A glutamate on one strand of the ASCH domain-containing protein stood out in the site examined here, an acidic side chain on a surface made largely of isoleucines, glutamines and threonines. This protein was the target for a ranked series of variants of a 122-residue nanobody. All structures and outcomes came from computational prediction, and none was confirmed by experiment.

The target sequence was: MADKKEERRLVEGKYLMYKNRPLVREGNTICYGDMSEKCILVLEIISYKKVDGHEVPDTILIQIIDSKDPTRIIKQGTKEGLYDAFSMGVVWLDVALRQAD

The starting nanobody was: QVQLQESGGGLVQPGGSLRLSCAASGFTFSSYNMYWVRQAPEKGLEWVSTISSNEGRTYYKDSVKGRFTVSRDNAKNTLYLQMNSLKPEDAAQYYCARAKGGSTLNYENIYRGQGTQVTVSS

Structure prediction before any mutation:
Amino acid sequence: MADKKEERRLVEGKYLMYKNRPLVREGNTICYGDMSEKCILVLEIISYKKVDGHEVPDTILIQIIDSKDPTRIIKQGTKEGLYDAFSMGVVWLDVALRQAD
Amino acid sequence: QVQLQESGGGLVQPGGSLRLSCAASGFTFSSYNMYWVRQAPEKGLEWVSTISSNEGRTYYKDSVKGRFTVSRDNAKNTLYLQMNSLKPEDAAQYYCARAKGGSTLNYENIYRGQGTQVTVSS
């Protein structure tokens, strides 16, 4: 469920803290995680769809990337809708941060 | 300047195979993660596959795993997608893509070519 209330909490490029990690949105990119940790979550909106006459995010690319080398992708997938993509991405991030390597 | 040109699409029957190619120019191909995305008439862009710039790690949409293989030849500046066991739901315009900046792509941060049509029918 990616409604306007969730997007407003992410809009304007201000970071906010969610579960002790920074969460920031800039345009079509949402970043979640602490750059001092080994990896972060990046959500990328790659398409929009019309719902009741307005554009909403549709396909979201979910990436767990190395915090020091953004070309190194640890895990990648997609989900429909920002809320569902973020929920899945947080789980992936937590798993990746708990792994030794 | 950045140019991507897809080829290799066509009409095949279910279960058939096609090999797509993407000729790249205007940038240092080996430095970028490369993507295959596709679009069917009533859908938005759909991610299909990624191949990383380093070590050639590959990632696939679940519905194409085991059937599609992405590869790259950095010496020839060419990206490939081998598509086996094609299904009607794979029919789409296929694009190779690169992010405009950084290593990730999104709705506005994408270079892509004109695409190549894959049609699966019978």

Residues are numbered sequentially along each chain, without an antibody numbering scheme. In the starting model, the binder's CDR3 loop met that glutamate, Glu44, and ran alongside target Ile45, Ile46 and Tyr48. CDR1 reached target Gln63 and Thr71, CDR2 faced target Ile73 and Gln76, and the binder's framework residue Trp47 lay across target Leu61 and Gln76 to Thr78. Each trial was made from the best design so far and compared with it, and only improvements were carried forward.

Trial 1, Tyr35Phe in CDR1, ranked far worse than the start. The tyrosine had formed a hydrogen bond to target Gln63, and without its hydroxyl the binder could not be placed reliably. Because phenylalanine preserves the ring, the polar tip was probably what mattered.

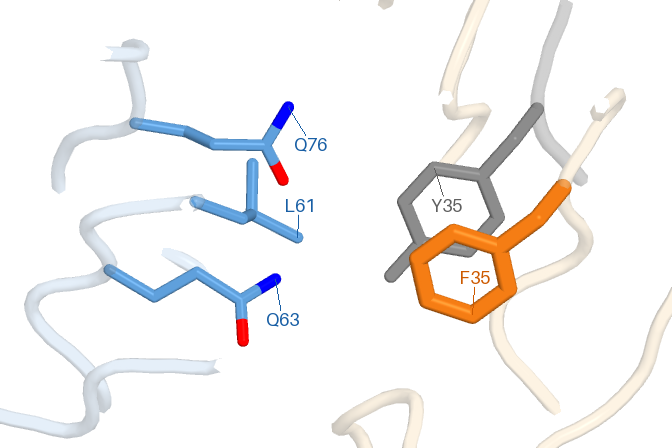
Tyr35Phe is shown near target Leu61, Gln63 and Gln76, with the old side chain gray, the new one orange and the target residues blue. Dashes in these pictures mark polar contacts in a single prediction; the discussion ignores those that don't recur across predictions.

In trial 2, Asn106Gln in CDR3 was predicted to weaken binding greatly. The asparagine had rested against target Asn28 and Glu44 while hydrogen bonding to Thr29 and Glu44. Glutamine offers the same amide one carbon farther out, yet gave no dependable complex, suggesting a strict requirement for length.

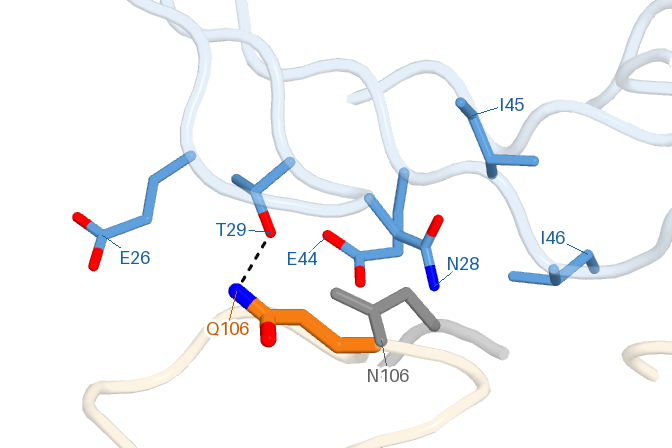
Asn106Gln is shown with target Asn28, Thr29, Glu44 and their neighbours.

Trial 3 combined Thr50Tyr + Asn106Met and underperformed severely in silico. Binder Thr50, in CDR2, had hydrogen bonded to target Gln76, and methionine lacks the amide that had engaged target Thr29 and Glu44. The binding geometry became uncertain, and the effects of the two changes could not be separated.

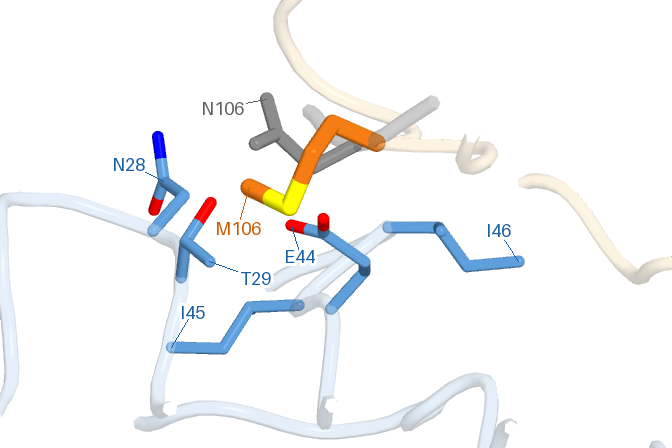
Asn106Met is shown near target Asn28, Thr29 and Glu44, with the variant laid onto the earlier design's pose.

Ser52Glu in CDR2, trial 4, ranked better and became the best design so far. The serine had only grazed target Thr71, whereas the glutamate formed a hydrogen bond to the backbone of target Ile73. The longer side chain plausibly brought an acceptor within reach of a main-chain amide.

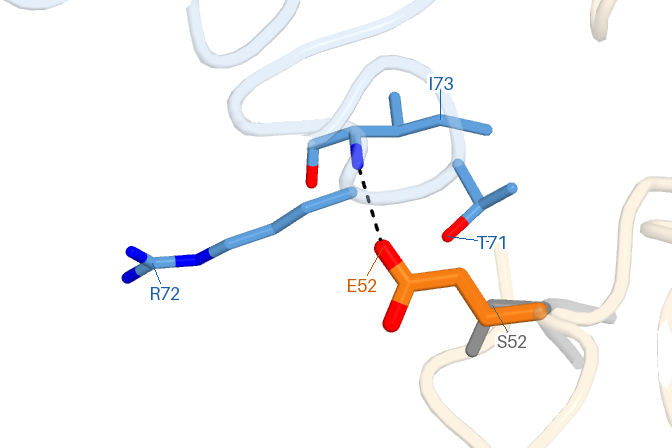
Ser52Glu is shown beside target Thr71, Arg72 and Ile73.

With Tyr35Asn + Tyr59Leu in trial 5, predicted affinity decreased sharply. The short asparagine did not maintain the bond to target Gln63. In CDR2, the leucine still touched target Ile73 but lost the tyrosine's hydrogen bond to that residue's backbone and its contact with Gln76. Binder Asn33 also stopped leaning on target Thr71. Either change could have contributed to the decline.

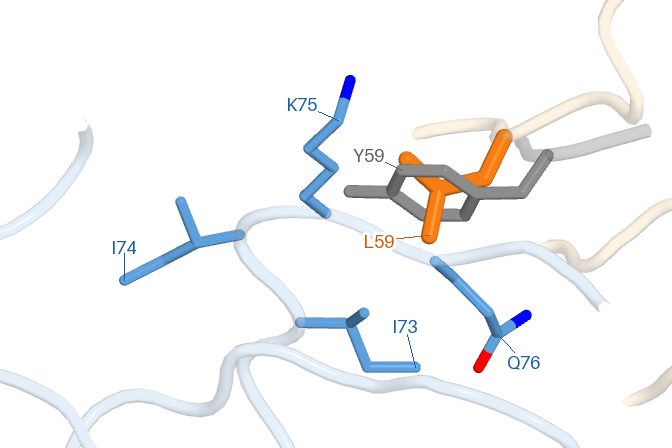
Tyr59Leu is shown against target Ile73 to Gln76.

Trial 6, Asn106Asp, was predicted to destabilize the complex greatly. The binder shifted, and the aspartate held none of the asparagine's contacts with target Asn28, Thr29 and Glu44. Contacts gained elsewhere came with losses at binder Trp47, Ser103 and Thr104. Aspartate matches asparagine in size but replaces a hydrogen bond donor with negative charge, probably a poor match for the target's glutamate.

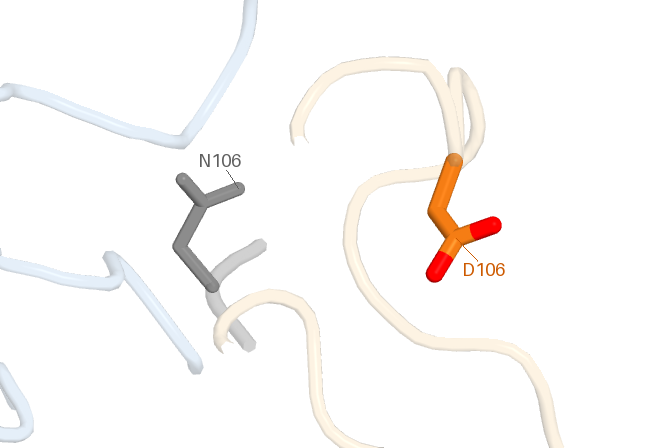
Asn106Asp is shown with the old binder laid onto the new pose and no target residue close enough to draw.

Thr50Gln ranked far worse in trial 7. The threonine had hydrogen bonded to target Gln76, and its replacement left no trustworthy arrangement of the two chains. Glutamine is also polar, so the position may have required a compact side chain, consistent with the earlier pair that placed tyrosine there.

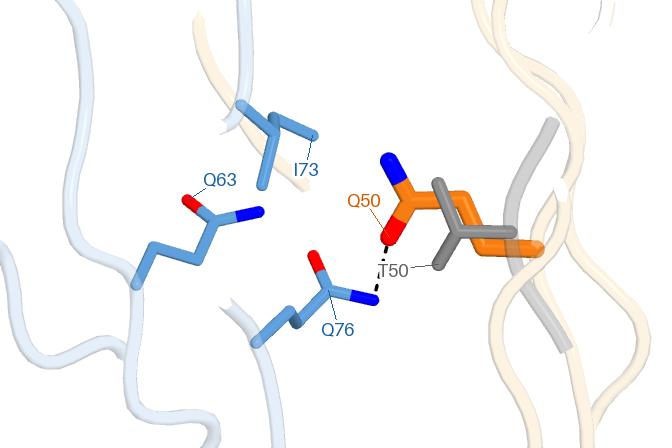
Thr50Gln is shown among target Gln63, Ile73 and Gln76.

In trial 8, Ser103Leu in CDR3 underperformed in silico. The serine had touched target Thr71 and hydrogen bonded to the backbone of Pro70, while leucine merely lay against Pro70. Binder Arg57 gained a bond to the backbone of target Ile73, which evidently did not compensate.

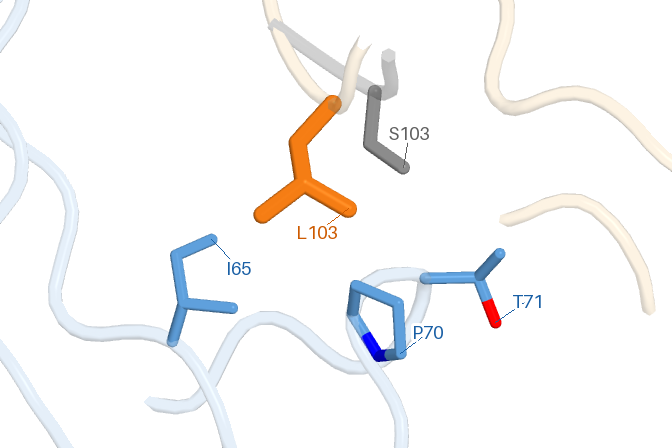
Ser103Leu is shown near target Ile65, Pro70 and Thr71.

Trial 9, Tyr59Phe, was predicted to strengthen binding and was carried forward alongside Ser52Glu. The ring stayed against target Ile73 and Gln76. The hydroxyl's bond to the Ile73 backbone disappeared, and binder Arg57 bonded to that backbone instead. The ring thus appeared to be the useful part of this tyrosine, with a neighbour able to assume its polar role.

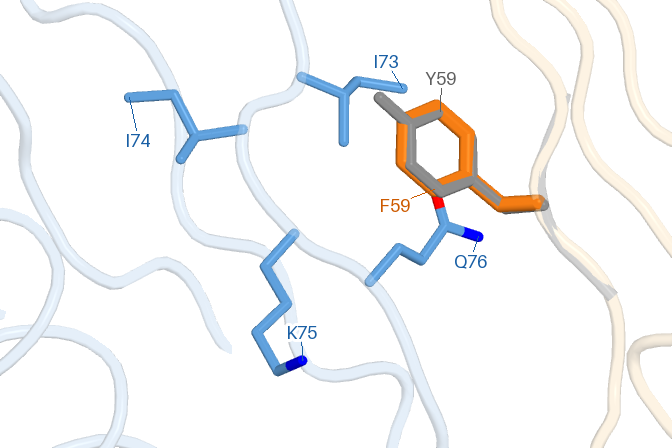
Tyr59Phe is shown alongside target Ile73 to Gln76.

Ser103Lys, in trial 10, lowered predicted affinity. Contact moved from target Thr71 to Pro70, much as it had with leucine. That two chemically different side chains behaved alike suggested that extra bulk did not suit this target loop.

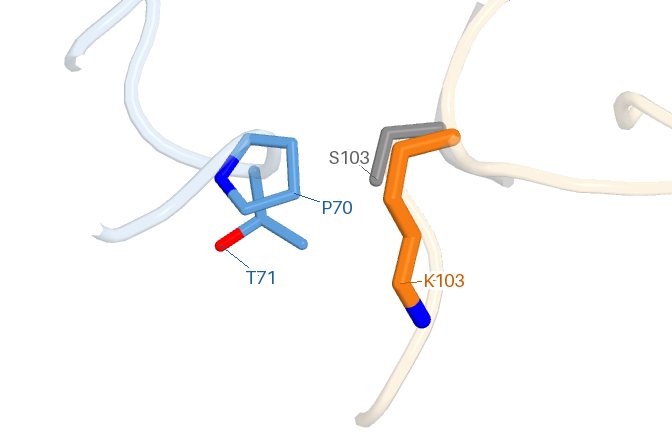
Ser103Lys is shown beside target Pro70 and Thr71.

Trial 11 made Ser103Asp, which ranked far worse. Where serine had nestled against target Thr71, aspartate left the binder without a reliable placement. Although shorter than leucine or lysine, it cost more, so negative charge may have added to a penalty for size.

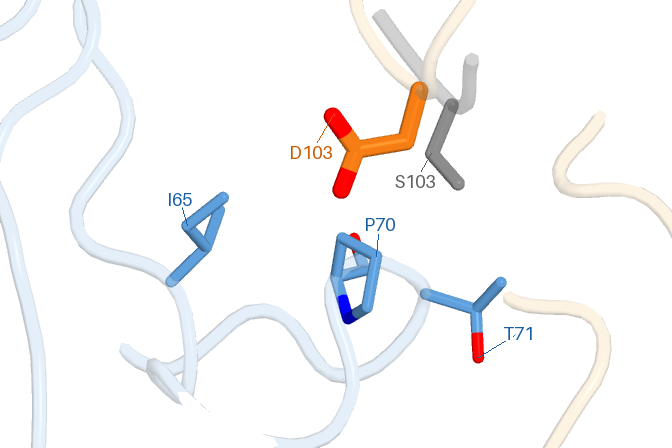
Ser103Asp is shown near target Ile65, Pro70 and Thr71, with the variant laid onto the earlier design's pose.

In trial 12, Asn33Phe + Phe59His was predicted to weaken binding severely. The first change removed a CDR1 amide that had bonded to the backbone of target Thr71, and the second put a more polar ring where phenylalanine had met target Ile73 and Gln76. No convincing complex emerged, and neither change could be singled out.

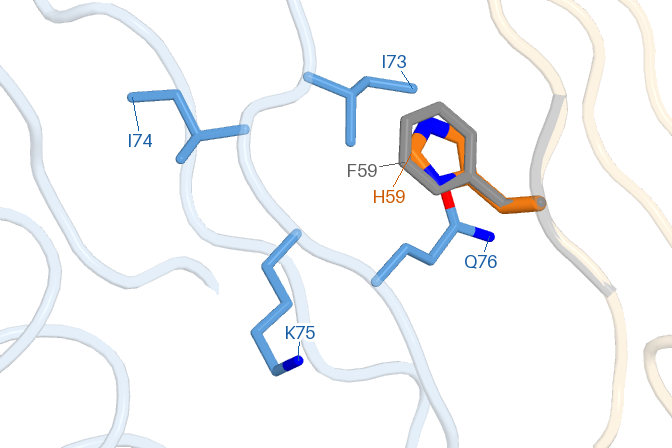
Phe59His is shown against target Ile73 to Gln76, with the variant laid onto the earlier design's pose.

Ser31Asn in CDR1 left the ranking essentially unchanged in trial 13 and was not retained. Both side chains only brushed target Thr71, as might be expected at the rim of an interface.

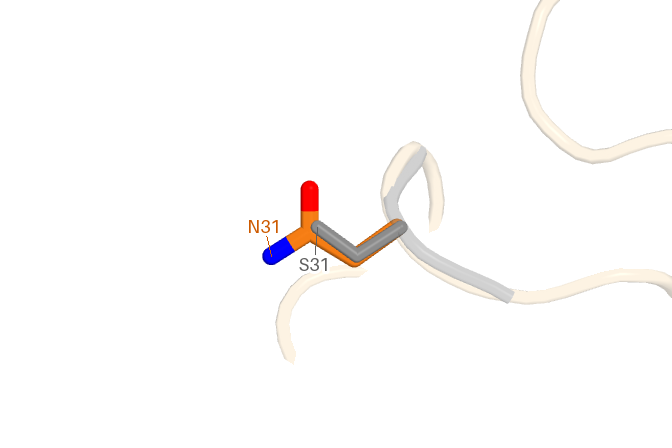
Ser31Asn is shown with no target residue close enough to draw.

Trial 14, Asn33Asp, underperformed by a wide margin in silico. The asparagine had contacted target Thr71 and hydrogen bonded to its backbone, whereas the variant could not be positioned with confidence. A likely explanation was that the amide donated to a backbone carbonyl, which a carboxylate cannot do.

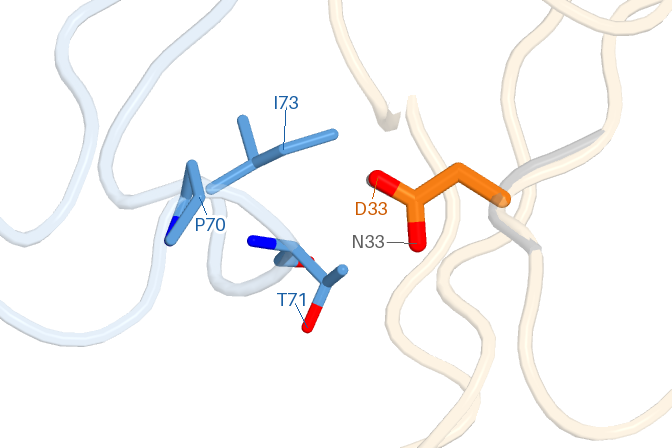
Asn33Asp is shown near target Pro70, Thr71 and Ile73, with the variant laid onto the earlier design's pose.

Trial 15 introduced Leu105Ile + Tyr107Ile in CDR3, and predicted affinity increased, so both changes entered the best design so far. Binder position 105 remained in only marginal contact with target Glu44, Ile46 and Leu61. Binder Ile107 kept the main-chain hydrogen bond with target Ile45 and the contacts with Ile46 and Tyr48, and also reached Asn28. Nearby, binder Glu108 gained a hydrogen bond to target Asn28, and binder Thr104 switched its bond from target Glu44 to Gln63. Beta-branched residues favor an extended backbone, which may have suited pairing with the target strand, but neither change was tested alone.

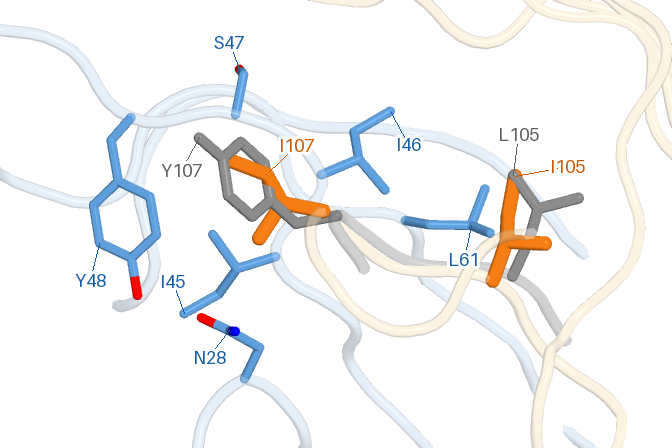
Leu105Ile + Tyr107Ile is shown with target Asn28, Ile45 to Tyr48, and Leu61.

Asn106Phe, trial 16, was predicted to destabilize the complex strongly. The contacts with target Asn28, Thr29 and Glu44 vanished, and the ring found no lasting partner. The binder shifted, giving up contacts with target Thr71, Lys75 and Gly77 while its Trp47 picked up target Ile46. Like every other replacement at this position, phenylalanine lacked the short neutral amide that the site seemed to need.

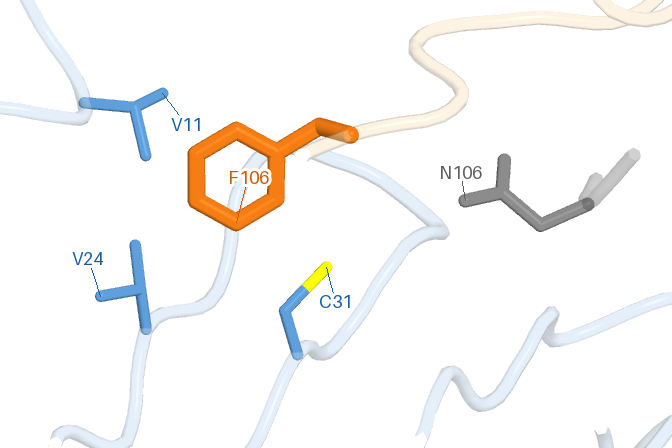
Asn106Phe is shown near target Val11, Val24 and Cys31, with the old binder laid onto the new pose.

In trial 17, Glu52Tyr ranked far worse. The bond to the backbone of target Ile73 was lost, and the binder adopted a different orientation in which the tyrosine touched and hydrogen bonded to target Glu44. That new bond belonged to a rearranged interface, suggesting that the ring was poorly accommodated in the original one.

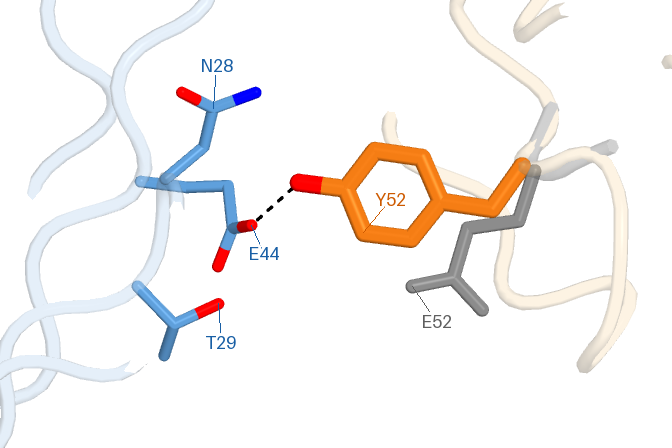
Glu52Tyr is shown near target Asn28, Thr29 and Glu44, with the old binder laid onto the new pose.

With Arg98Tyr + Gly102Gln in CDR3, trial 18 brought a large decrease in predicted affinity. Neither original residue had made persistent contact with the target, nor did the tyrosine, while the glutamine gained contact with target Ile65 and Pro70. The contacts did not explain the result, although either change might have disturbed the loop's conformation.

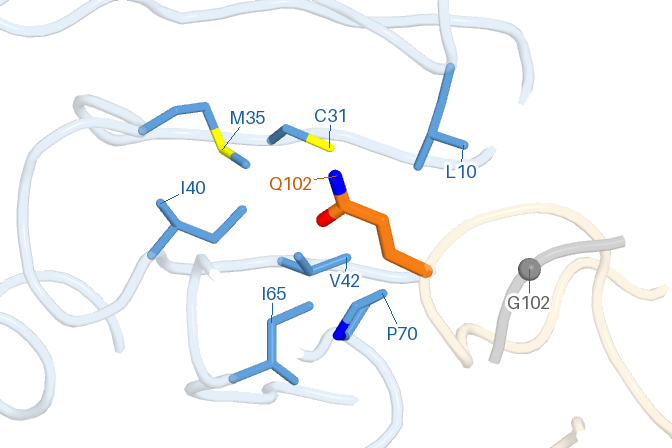
Gly102Gln is shown among target residues including Ile40, Val42, Ile65 and Pro70.

The best design overall came from trial 15 and carried Ser52Glu + Tyr59Phe + Leu105Ile + Tyr107Ile. It ranked far better than the start, and its interface was predicted with confidence.

Its sequence was: QVQLQESGGGLVQPGGSLRLSCAASGFTFSSYNMYWVRQAPEKGLEWVSTIESNEGRTFYKDSVKGRFTVSRDNAKNTLYLQMNSLKPEDAAQYYCARAKGGSTINIENIYRGQGTQVTVSS

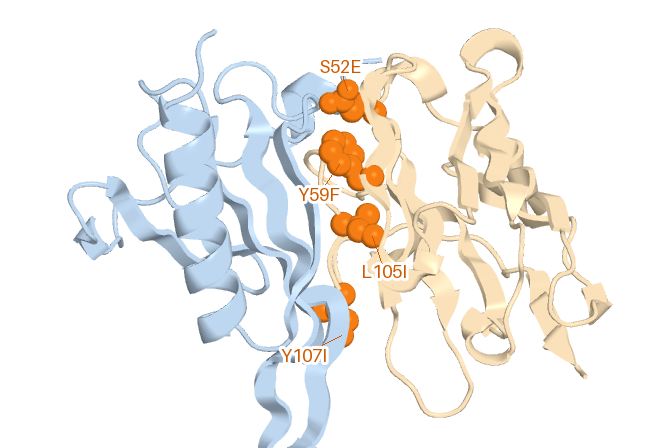
The whole final complex is shown with the target pale blue, the binder pale orange and the side chains that differ from the start as orange spheres.

Taken together, the predictions favored a binder with closely fitted polar side chains: Asn106 against target Thr29 and Glu44, Tyr35 with its hydroxyl at target Gln63, Asn33 at the backbone of target Thr71, and a compact Thr50 at target Gln76. Along the target loop, they preferred a small serine at binder position 103 and a glutamate at 52 long enough to reach the backbone of target Ile73. Nonpolar contact came from binder Phe59 over target Ile73, Lys75 and Gln76, from binder Trp47, which was never varied, and from binder Ile107 beside target Ile46 and Tyr48, favored in combination with binder Ile105.

The predictions disfavored aspartate at binder positions 33, 103 and 106, larger side chains at 50, 103 and 106, tyrosine at 52, and the paired change at 98 and 102. They also favored judging each polar group by its surroundings, since removing a tyrosine hydroxyl was predicted to strengthen binding at binder position 59, where a neighbour bonded to the same target residue, and to weaken it greatly at position 35.